The target was a DUF2653 domain-containing protein from Bacillales.

Target sequence: MEKLKLSEQDIVNALCLYIADKKQINPSDIGIELMWDEEYGFSASAAENGRSQILIQANMIEAIRFWLQHELNRDPFAASLELELDDDEGIIAFATYHR

Starting antibody Fv, numbered sequentially along each chain: VH: QITLKESGPTLVKPTQTLTLTCTVSGFSLENYIVNWIRQPPGKALEWLGVILPFGLQGYNAAFMSRLTITKDNSKNQVVLTMNNMDPVDTATYYCARNLGNTDRAILDYWGQGTLVTVSS VL: DIQMTQSPSSLSASVGDRVTITCKASQDISKYLAWYQQKPGKAPKLLIYDASTRHTGVPDRFSGSGYGTDFTFTISSLQPEDIATYFCQQAYSYDGTFGQGTKLEIK

Predicted structure:
């Protein structure tokens, strides 16, 4: 069993790369703000070229799967993924592999 | 108000390609995850695959060589394509949505299912 | 692959009986287990998720417990309308593996 930790910056980078790939724009042109709310849970605001959109947990997890595949050359579905709100580190994620 | 409905052929010959369409209402495919599941008569449920909101696809390894899931968000449709059908693929096919916004395969809304028979 | 072993495979009980079904995962799946009810000719219906959380509208006679690998589903007082097949399912990995089912019949 292997457990990979993604920092808040890793999650931001994953979202930037995923949106950039989908829209064929430069990742540096995308602003990401990660959010947590007691009622709605985890989300992110993504802004580019004067447009803004809200991404929910399912979208955020998909971006992390893309990042694992693209940046780490791993099977995007091999890990169990979990977002966490950490008192010291903010919004982080864990990817747990069983093989 | 949330609904999913499977449509497509109910009889397929061996070696043919099956195409099933899941038409959804009451939620957006841009935010929600749809799965395909099947159930051979009298047997357990088999998870086939998933399509994520932005289109990343995950498949059951046993079927991944002949299975494709696509979607058209503007038409509210998720499409299953399964090549090289065999009589053992006779089953009821369901589409189902994940509970809430979670990525966990907890399935709270199901279509009614469509029986697909594969025979000569 | 995560395998789900469900027992018993079939069960006969009387109205009012307490019914218990178990499910064992081949690996630690934390709390990520769901229970479904399926009546003949119908799609499965979600009863319980995250091992013990009752889905909206599910009667309180249905309950679940467990963590890790061993999980239990209980009907506290069996009703005639509870005749169905019951399935467990892991939701730890993306590929939601189901148990083989338990057919529940009334004596």
């Amino acid at each position: 069993m292997e457990k990979l930790k993604l920092s808040e910056q890793d999650i931001v980078n994953a979202l930037c790369l995923y949106i950039a790939d989908k829209k064929q724009i430069n990742p540096s042109d995308i602003g990401i703000e990660l959010m947590w709310d007691e009622e709605y849970g985890f989300s992110a605001s993504a802004a580019e070229n004067g447009r803004s959109q809200i991404l929910i947990q399912a979208n955020m997890i998909e971006a992390i799967r893309f990042w694992l595949q693209h940046e780490l050359n791993r099977d995007p579905f091999a890990a169990s993924l979990e977002l966490e709100l950490d008192d010291d580190e903010g919004i982080i994620a864990f990817a747990t592999y069983h093989r | 108000q949330i609904t999913l409905k499977e449509s497509g052929p109910t009889l397929v010959k061996p070696t043919q390609t099956l195409t099933l369409t899941c038409t959804v209402s009451g939620f957006s495919l841009e935010n929600y995850i749809v799965n395909w599941i099947r159930q051979p008569p009298g047997k357990a449920l088999e998870w086939l695959g998933v399509i994520l909101p932005f289109g990343l696809q995950g498949y059951n390894a046993a079927f991944m060589s002949r299975l494709t899931i696509t979607k058209d968000n503007s038409k509210n449709q998720v499409v299953l394509t399964m090549n090289n059908m065999d009589p053992v693929d006779t089953a009821t096919y369901y589409c189902a949505r994940n509970l809430g916004n979670t990525d966990r395969a907890i399935l709270d809304y199901w279509g009614q299912g469509t029986l697909v028979t594969v025979s000569s | 692959d995560i395998q789900m072993t469900q027992s018993p495979s079939s069960l006969s009980a009387s109205v009012g009986d307490r019914v218990t079904i178990t499910c064992k995962a081949s690996q630690d799946i934390s709390k990520y287990l769901a229970w479904y009810q399926q009546k003949p000719g119908k799609a499965p219906k979600l009863l319980i998720y995250d091992a013990s959380t009752r889905h909206t509208g599910v009667p309180d006679r249905f309950s679940g417990s467990g963590y890790g690998t061993d999980f239990t589903f209980t009907i506290s007082s069996l009703q005639p309308e509870d005749i169905a097949t019951y399935f467990c399912q892991q939701a730890y990995s993306y590929d939601g593996t189901f148990g083989q089912g338990t057919k529940l019949e009334i004596k």

All structures here are computed models, and the binding outcomes are predictions drawn from them, not measurements.

## Variant 1: heavy-chain N101W+D103Y

With heavy-chain N101W+D103Y, computed binding fell far below that of the starting Fv, which remained the working design. In CDR-H3, Asn101 had rested against target Ile56 and shared a backbone hydrogen bond with Ala58, while Asp103 hydrogen-bonded to target Gln57 and touched Ile61. The variant could not be placed reliably, perhaps because two aromatic rings overcrowded this loop.

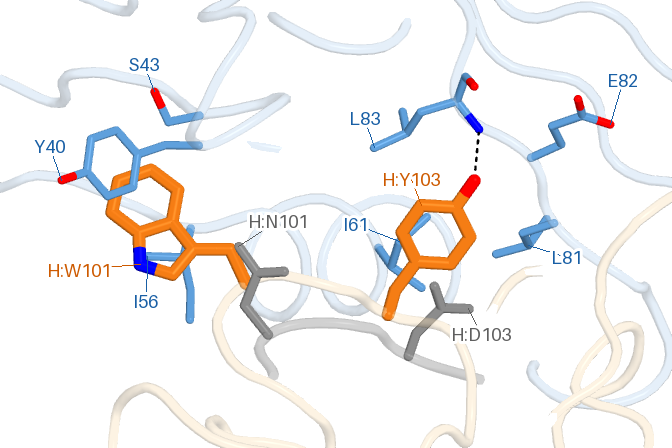
Heavy-chain N101W+D103Y, with old side chains gray, new ones orange, and target residues including Tyr40, Ile56 and Ile61 blue. Each close-up shows one of several predicted models, with close polar atoms joined by dashes; the text goes by what most predictions agree on, which may be fewer bonds.

## Variant 2: heavy-chain L52P + light-chain Y32G

Heavy-chain L52P with light-chain Y32G was much less likely to bind, by the model. Leu52 in CDR-H2 had packed against target Glu62 and Phe77, and Tyr32 in CDR-L1 had hydrogen-bonded to target Glu82. No dependable complex emerged. Proline may have distorted its loop, and glycine had no side chain to supply the hydrogen bond.

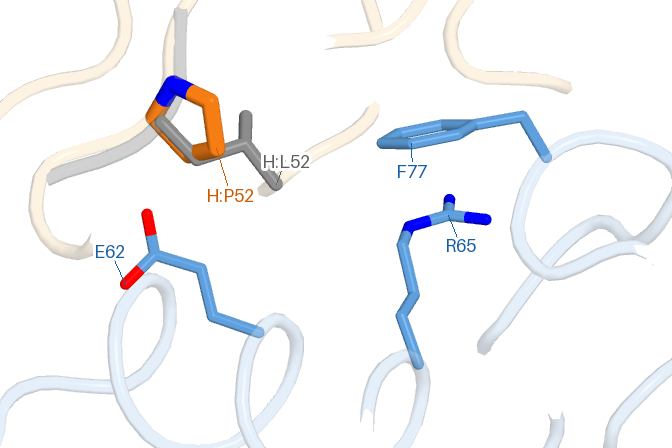
Heavy-chain L52P beside target Glu62, Arg65 and Phe77.

## Variant 3: heavy-chain N31E + light-chain Y92S

Pairing heavy-chain N31E with light-chain Y92S weakened the modelled interaction greatly. Asn31 in CDR-H1 had touched target Ile56 and hydrogen-bonded to Asn59. Tyr92 in CDR-L3 had both packed against and hydrogen-bonded to target Ser80 and His98. Serine probably could not cover the same surface, although the new geometry was too uncertain to tell.

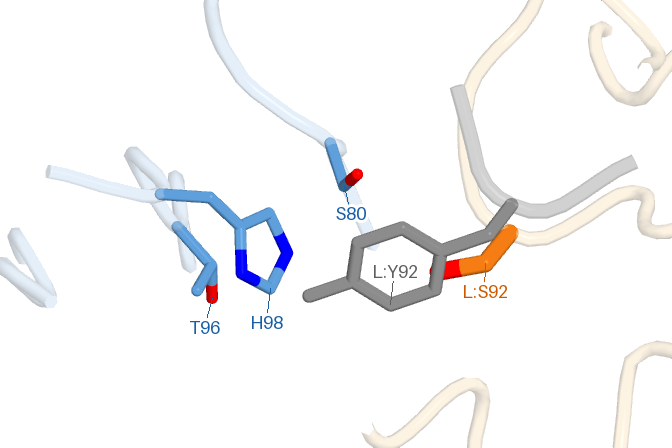
Light-chain Y92S with target Ser80, Thr96 and His98.

## Variant 4: heavy-chain P53K+N101M

Heavy-chain P53K+N101M came out far behind in the prediction. Pro53 in CDR-H2 had only grazed target Ala58, Asn59 and Glu62, whereas Asn101 had held CDR-H3 against the target backbone. The model found no convincing arrangement, and either substitution could have disturbed the shape of its loop.

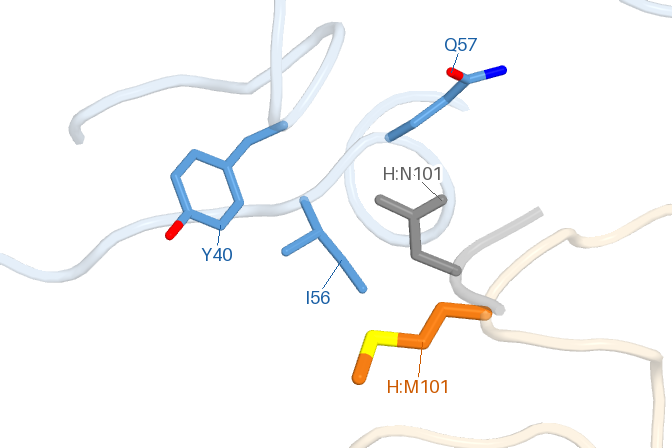
Heavy-chain N101M near target Tyr40, Ile56 and Gln57.

## Variant 5: light-chain Y92R+Y94I

Computed binding went down with light-chain Y92R+Y94I. In CDR-L3, Arg92 retained the hydrogen bonds to target Ser80 and His98 but no longer packed against Ser80, and Ile94 met target Phe77 as the tyrosine had. Elsewhere, heavy-chain Asp103 lost its hydrogen bond to target Gln57, and heavy-chain Arg104 lost those to Ser80 and Leu81. One or both tyrosines may therefore help position the neighbouring CDR-H3.

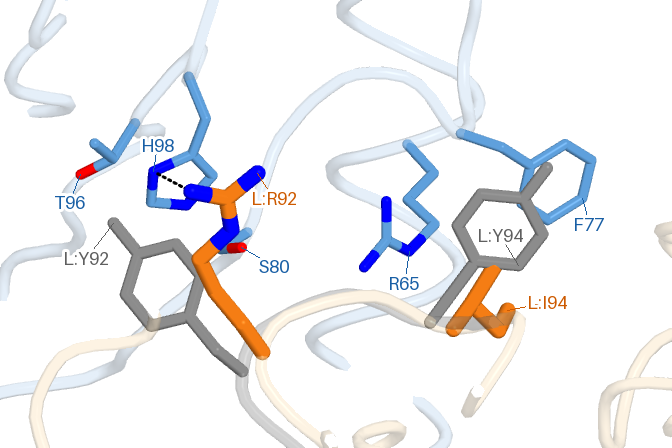
Light-chain Y92R+Y94I facing target Arg65, Phe77, Ser80 and His98.

## Variant 6: heavy-chain L56W + light-chain Y92S

The modelled interaction became much weaker with heavy-chain L56W and light-chain Y92S. Leu56 in CDR-H2 had nestled among target Glu62, Arg65 and Phe77, its backbone hydrogen-bonded to Glu62. Tryptophan may have been too large there, but the complex was poorly defined, and losing the Tyr92 ring could also account for the drop.

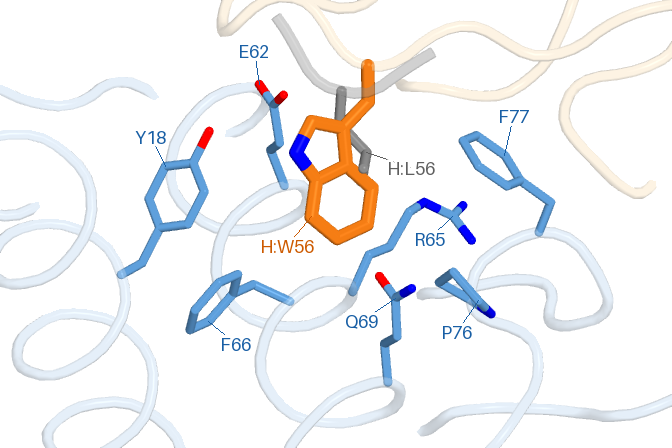
Heavy-chain L56W among target Tyr18, Glu62, Arg65, Phe66 and Phe77.

## Variant 7: heavy-chain L52V+F54H

Heavy-chain L52V+F54H made the Fv far less likely to bind, by the model. Phe54 in CDR-H2 had leaned on target Tyr18 and Glu62, with backbone hydrogen bonds to Lys22 and Glu62. The new contacts could not be established. A smaller, more polar ring and a shorter side chain at position 52 would plausibly fill this helical surface less well.

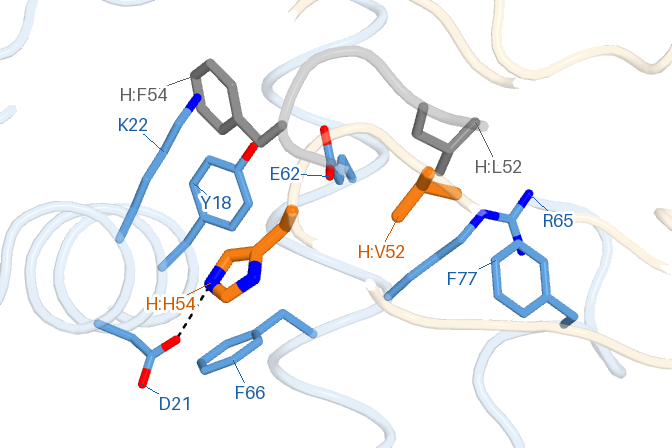
Heavy-chain L52V+F54H with target Tyr18, Lys22, Glu62 and Phe77.

## Variant 8: heavy-chain L52A+L56H

With heavy-chain L52A+L56H, computed binding dropped sharply. Both leucines had lain against target Glu62 and Phe77, and without them the model settled on no trustworthy placement. Trimming one and making the other polar probably broke up a shared hydrophobic patch.

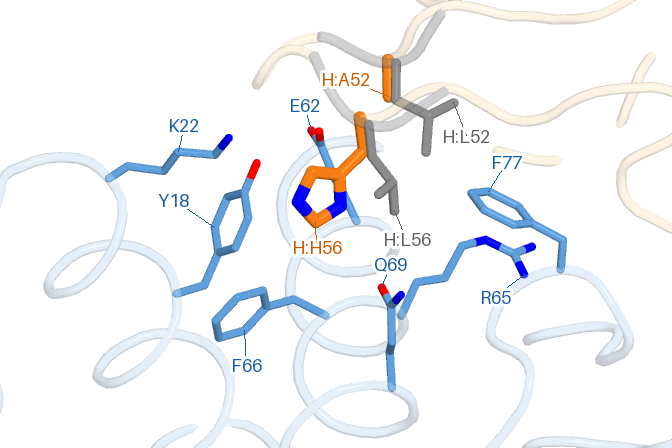
Heavy-chain L52A+L56H around target Glu62, Arg65 and Phe77.

## Variant 9: heavy-chain D103S + light-chain Q27N

Heavy-chain D103S with light-chain Q27N came out behind in the prediction. Ser103 still touched target Ile61 but lacked the aspartate's hydrogen bond to Gln57. In CDR-L1, Gln27 had brushed target His98, while Asn27 made no lasting contact. Both replacements were shorter, so lost reach is a reasonable explanation.

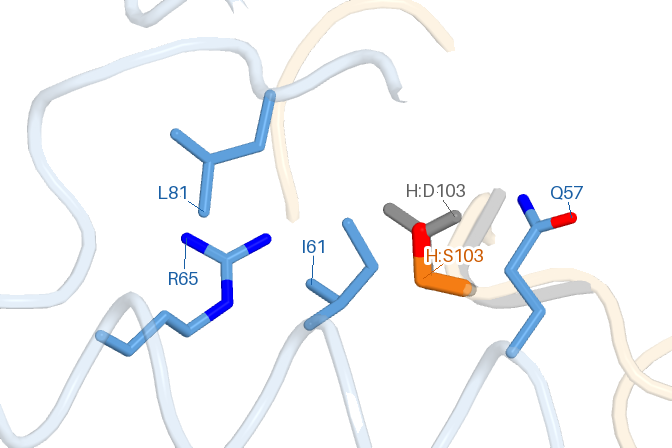
Heavy-chain D103S beside target Gln57, Ile61, Arg65 and Leu81.

## Variant 10: heavy-chain F54E + light-chain Q27H

Combining heavy-chain F54E and light-chain Q27H left the modelled interaction far weaker. Glutamate removed the ring that had met target Tyr18 and would put a negative charge near target Glu62. That seems more disruptive than a change at the peripheral Gln27, but there was no reliable structure to separate the effects.

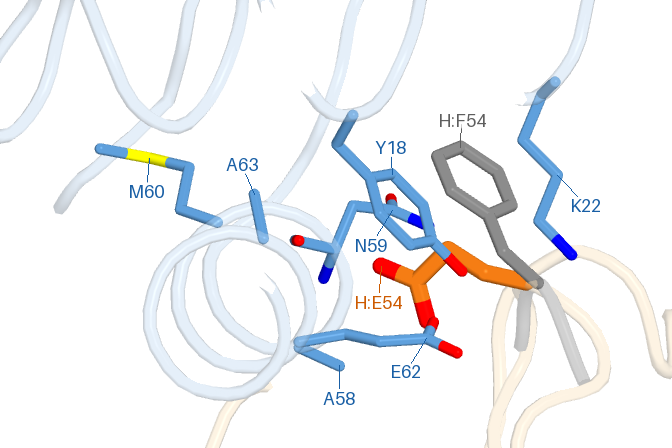
Heavy-chain F54E superimposed on the earlier design's pose, near target Tyr18, Lys22 and Glu62.

## Variant 11: heavy-chain N31L+G55W

Computed binding fell steeply with heavy-chain N31L+G55W, and the starting Fv was still the working design. Leu31 kept the contact with target Ile56 but gave up the hydrogen bond to Asn59. Trp55 in CDR-H2 preserved glycine's backbone bond to target Glu62 and reached Phe66, yet the adjacent heavy-chain Phe54 stopped packing against Glu62. The added bulk may have unseated its neighbour.

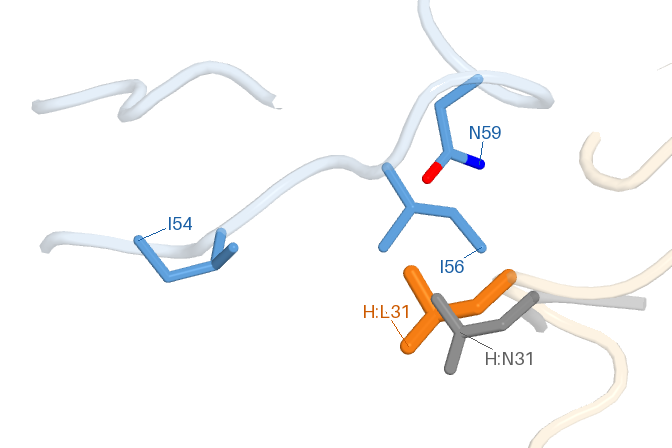
Heavy-chain N31L with target Ile54, Ile56 and Asn59.

## Variant 12: heavy-chain P53I+T102S

Heavy-chain P53I+T102S came out ahead in the prediction and became the working design. Ile53 formed a backbone hydrogen bond to target Glu62, probably using the amide hydrogen that proline lacks. In CDR-H3, position 102 merely exchanged a faint contact with target Gln57 for one with Ala58.

Light-chain Tyr32 also gained packing against target Glu82, while heavy-chain Glu30 and Asn31 lost their hydrogen bonds to target Asn59, and Asn31 left Ile56. The new backbone bond may have outweighed those losses, though neither substitution was tested alone. Removing the proline had not been sufficient in P53K+N101M.

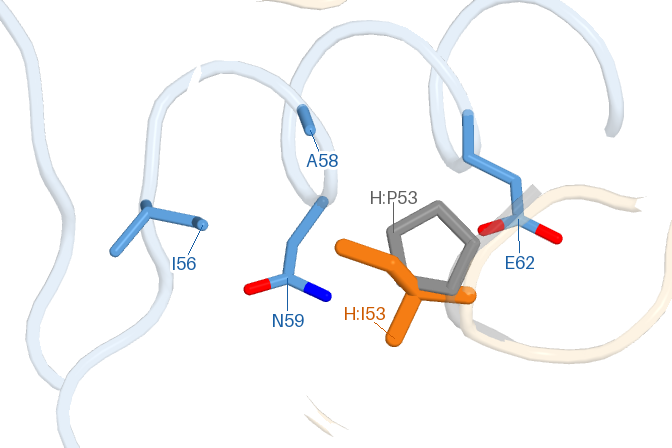
Heavy-chain P53I next to target Ile56, Ala58, Asn59 and Glu62.

## Variant 13: heavy-chain R104F + light-chain Q27N

Heavy-chain R104F plus light-chain Q27N was far less likely to bind than the working design, by the model, and was dropped. Arg104 in CDR-H3 had hydrogen-bonded to the backbone of target Leu81, which phenylalanine only skimmed. Gln27 by now packed against and hydrogen-bonded to target His98, and asparagine hardly reached it.

Hydrogen bonds from heavy-chain Asp103 to target Gln57 and from light-chain Tyr92 to His98 also disappeared. New contacts, including a salt bridge from Asp103 to target Arg65, apparently did not compensate.

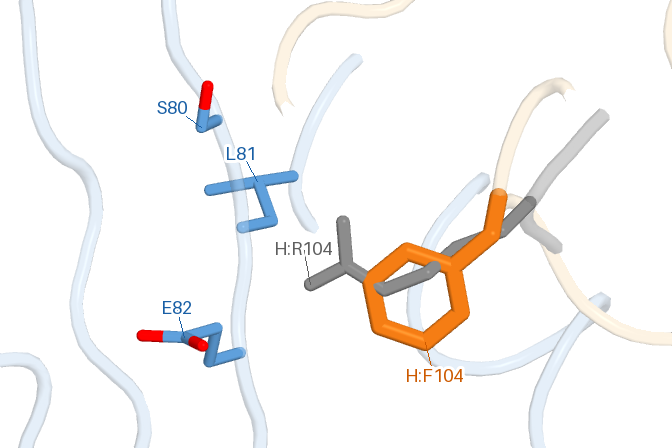
Heavy-chain R104F alongside target Ser80, Leu81 and Glu82.

## Variant 14: heavy-chain G58I + light-chain Q27T

Heavy-chain G58I and light-chain Q27T together lowered computed binding greatly. Gly58 in CDR-H2 had sat at the fringe of target Phe77, where a branched side chain might fit poorly. Threonine was probably too short to reproduce the glutamine's bond to target His98. Both ideas are tentative because the variant's placement was uncertain.

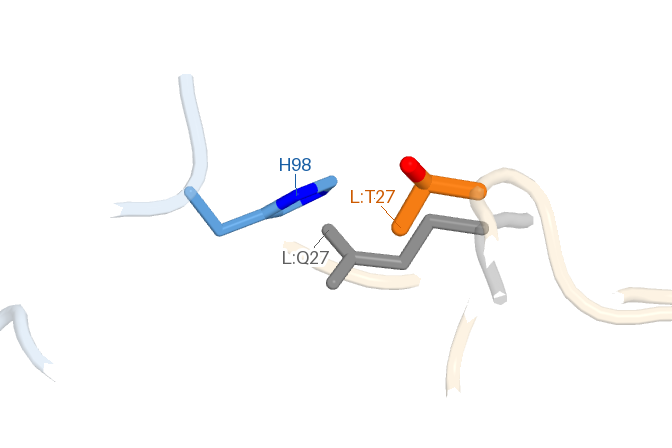
Light-chain Q27T near target His98.

## Variant 15: heavy-chain F54W+Q57K

The modelled interaction got stronger with heavy-chain F54W+Q57K, and both substitutions were carried forward. Phe54 had been resting against target Tyr18 and Lys22. Trp54 spread across target Tyr18, Ile19, Leu55, Asn59 and Glu62 while keeping the backbone bonds to Lys22 and Glu62. Lys57, like the glutamine before it, had only marginal contact with target Phe77. Better filling of a partly hydrophobic pocket by the larger ring is thus the likelier explanation.

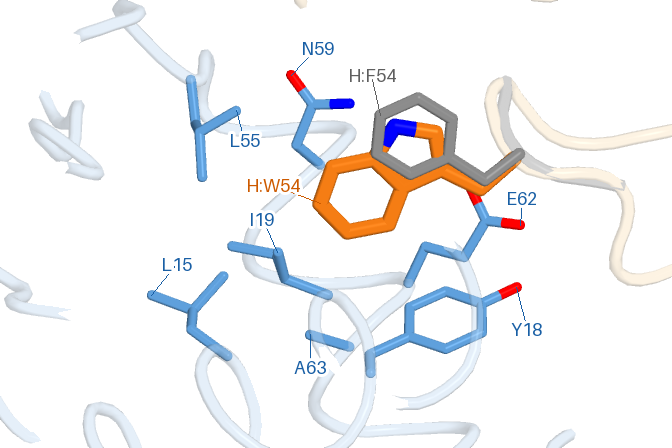
Heavy-chain F54W among target Leu15, Tyr18, Ile19, Leu55, Asn59 and Glu62.

## Variant 16: heavy-chain L56V+G58Y

Heavy-chain L56V+G58Y fell far behind the working design in the prediction. No credible complex was obtained. Valine may have been too short to span target Glu62, Arg65 and Phe77 as leucine had, or tyrosine may have crowded the loop. With the tryptophan and histidine variants, this suggested that position 56 suits leucine's particular shape.

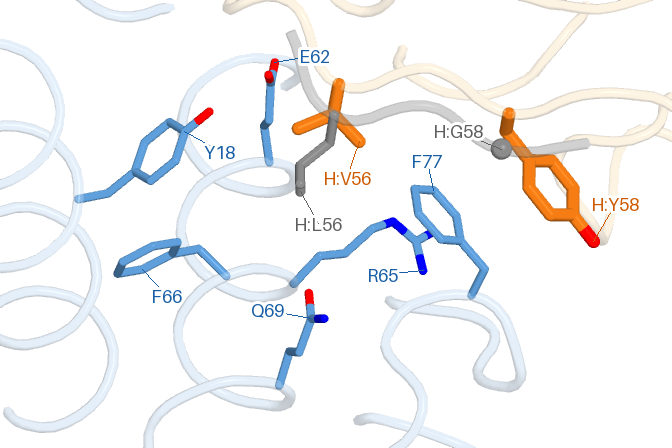
Heavy-chain L56V+G58Y with target Tyr18, Glu62, Arg65 and Phe77.

## Variant 17: heavy-chain G100Y + light-chain D95P

Computed binding went up with heavy-chain G100Y and light-chain D95P, which both joined the working design. Gly100 in CDR-H3 had made no persistent contact, whereas Tyr100 lay against target Ile56. Heavy-chain Asn101 gave up its own packing there and gained a hydrogen bond to the backbone of target Gln57. The ring may be the better cover for that hydrophobic side chain. Position 95 in CDR-L3 had no steady target contact before or after, so the contacts do not explain any contribution from proline.

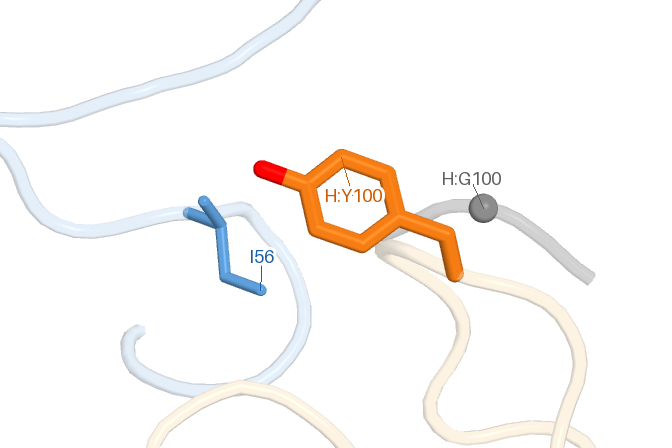
Heavy-chain G100Y beside target Ile56.

## Variant 18: heavy-chain G58Y + light-chain Y94W

Heavy-chain G58Y with light-chain Y94W was less likely to bind, by the model, and was not kept. Tyr58 packed against target Phe77, which glycine had scarcely reached. Trp94 also met Phe77 but lost the tyrosine's contact with target Arg65. Heavy-chain Val50 came away from Phe77, and heavy-chain Trp54 lost its backbone bond to target Lys22. The extra bulk seems to have displaced existing contacts.

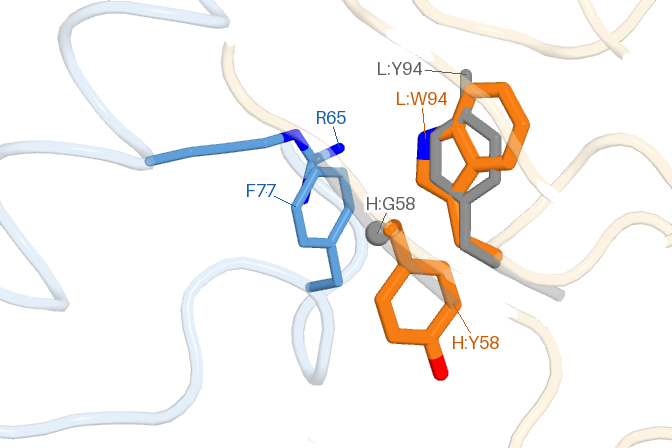
Heavy-chain G58Y and light-chain Y94W around target Arg65 and Phe77.

## The resulting design and the target's preferences

Variant 17 was the best overall, far ahead of the starting Fv in the prediction and with a confidently modelled interface. It carried heavy-chain P53I+F54W+Q57K+G100Y+T102S and light-chain D95P.

Final sequence: VH: QITLKESGPTLVKPTQTLTLTCTVSGFSLENYIVNWIRQPPGKALEWLGVILIWGLKGYNAAFMSRLTITKDNSKNQVVLTMNNMDPVDTATYYCARNLYNSDRAILDYWGQGTLVTVSS VL: DIQMTQSPSSLSASVGDRVTITCKASQDISKYLAWYQQKPGKAPKLLIYDASTRHTGVPDRFSGSGYGTDFTFTISSLQPEDIATYFCQQAYSYPGTFGQGTKLEIK

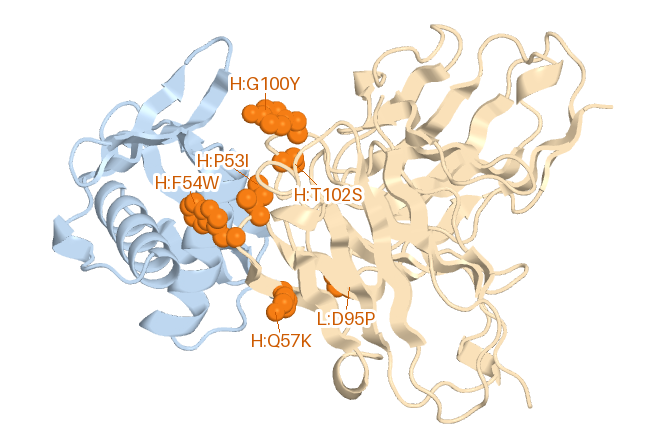
The whole final complex, with the target pale blue, the binder pale orange and side chains that differ from the start as orange spheres.

Because substitutions came in pairs, preferences at single positions are inferences. On the target's helices, the predictions favor a CDR-H2 whose backbone hydrogen-bonds to target Glu62 from heavy-chain positions 53 to 56, with isoleucine in place of proline at 53. They favor tryptophan at heavy-chain 54, among target Leu15, Tyr18, Ile19 and Leu55, and leucines at 52 and 56 against target Phe77.

In heavy-chain CDR-H3, the favored pattern is an aromatic Tyr100 over target Ile56, a compact Asn101 bonded to the target backbone, and complementary charges. Asp103 pairs with target Arg65, and Arg104 pairs with target Glu82 while bonding to Ser80 and Leu81. The light-chain preferences are Gln27 for reaching target His98, Tyr32 for Glu82, Tyr92 for Ser80 and His98, and Tyr94 for Arg65 and Phe77.

The predictions argue against resizing those leucines, placing a smaller polar or acidic residue at heavy-chain 54, adding bulk at heavy-chain 55, 58 or 101, and shortening the polar side chains that reach the target.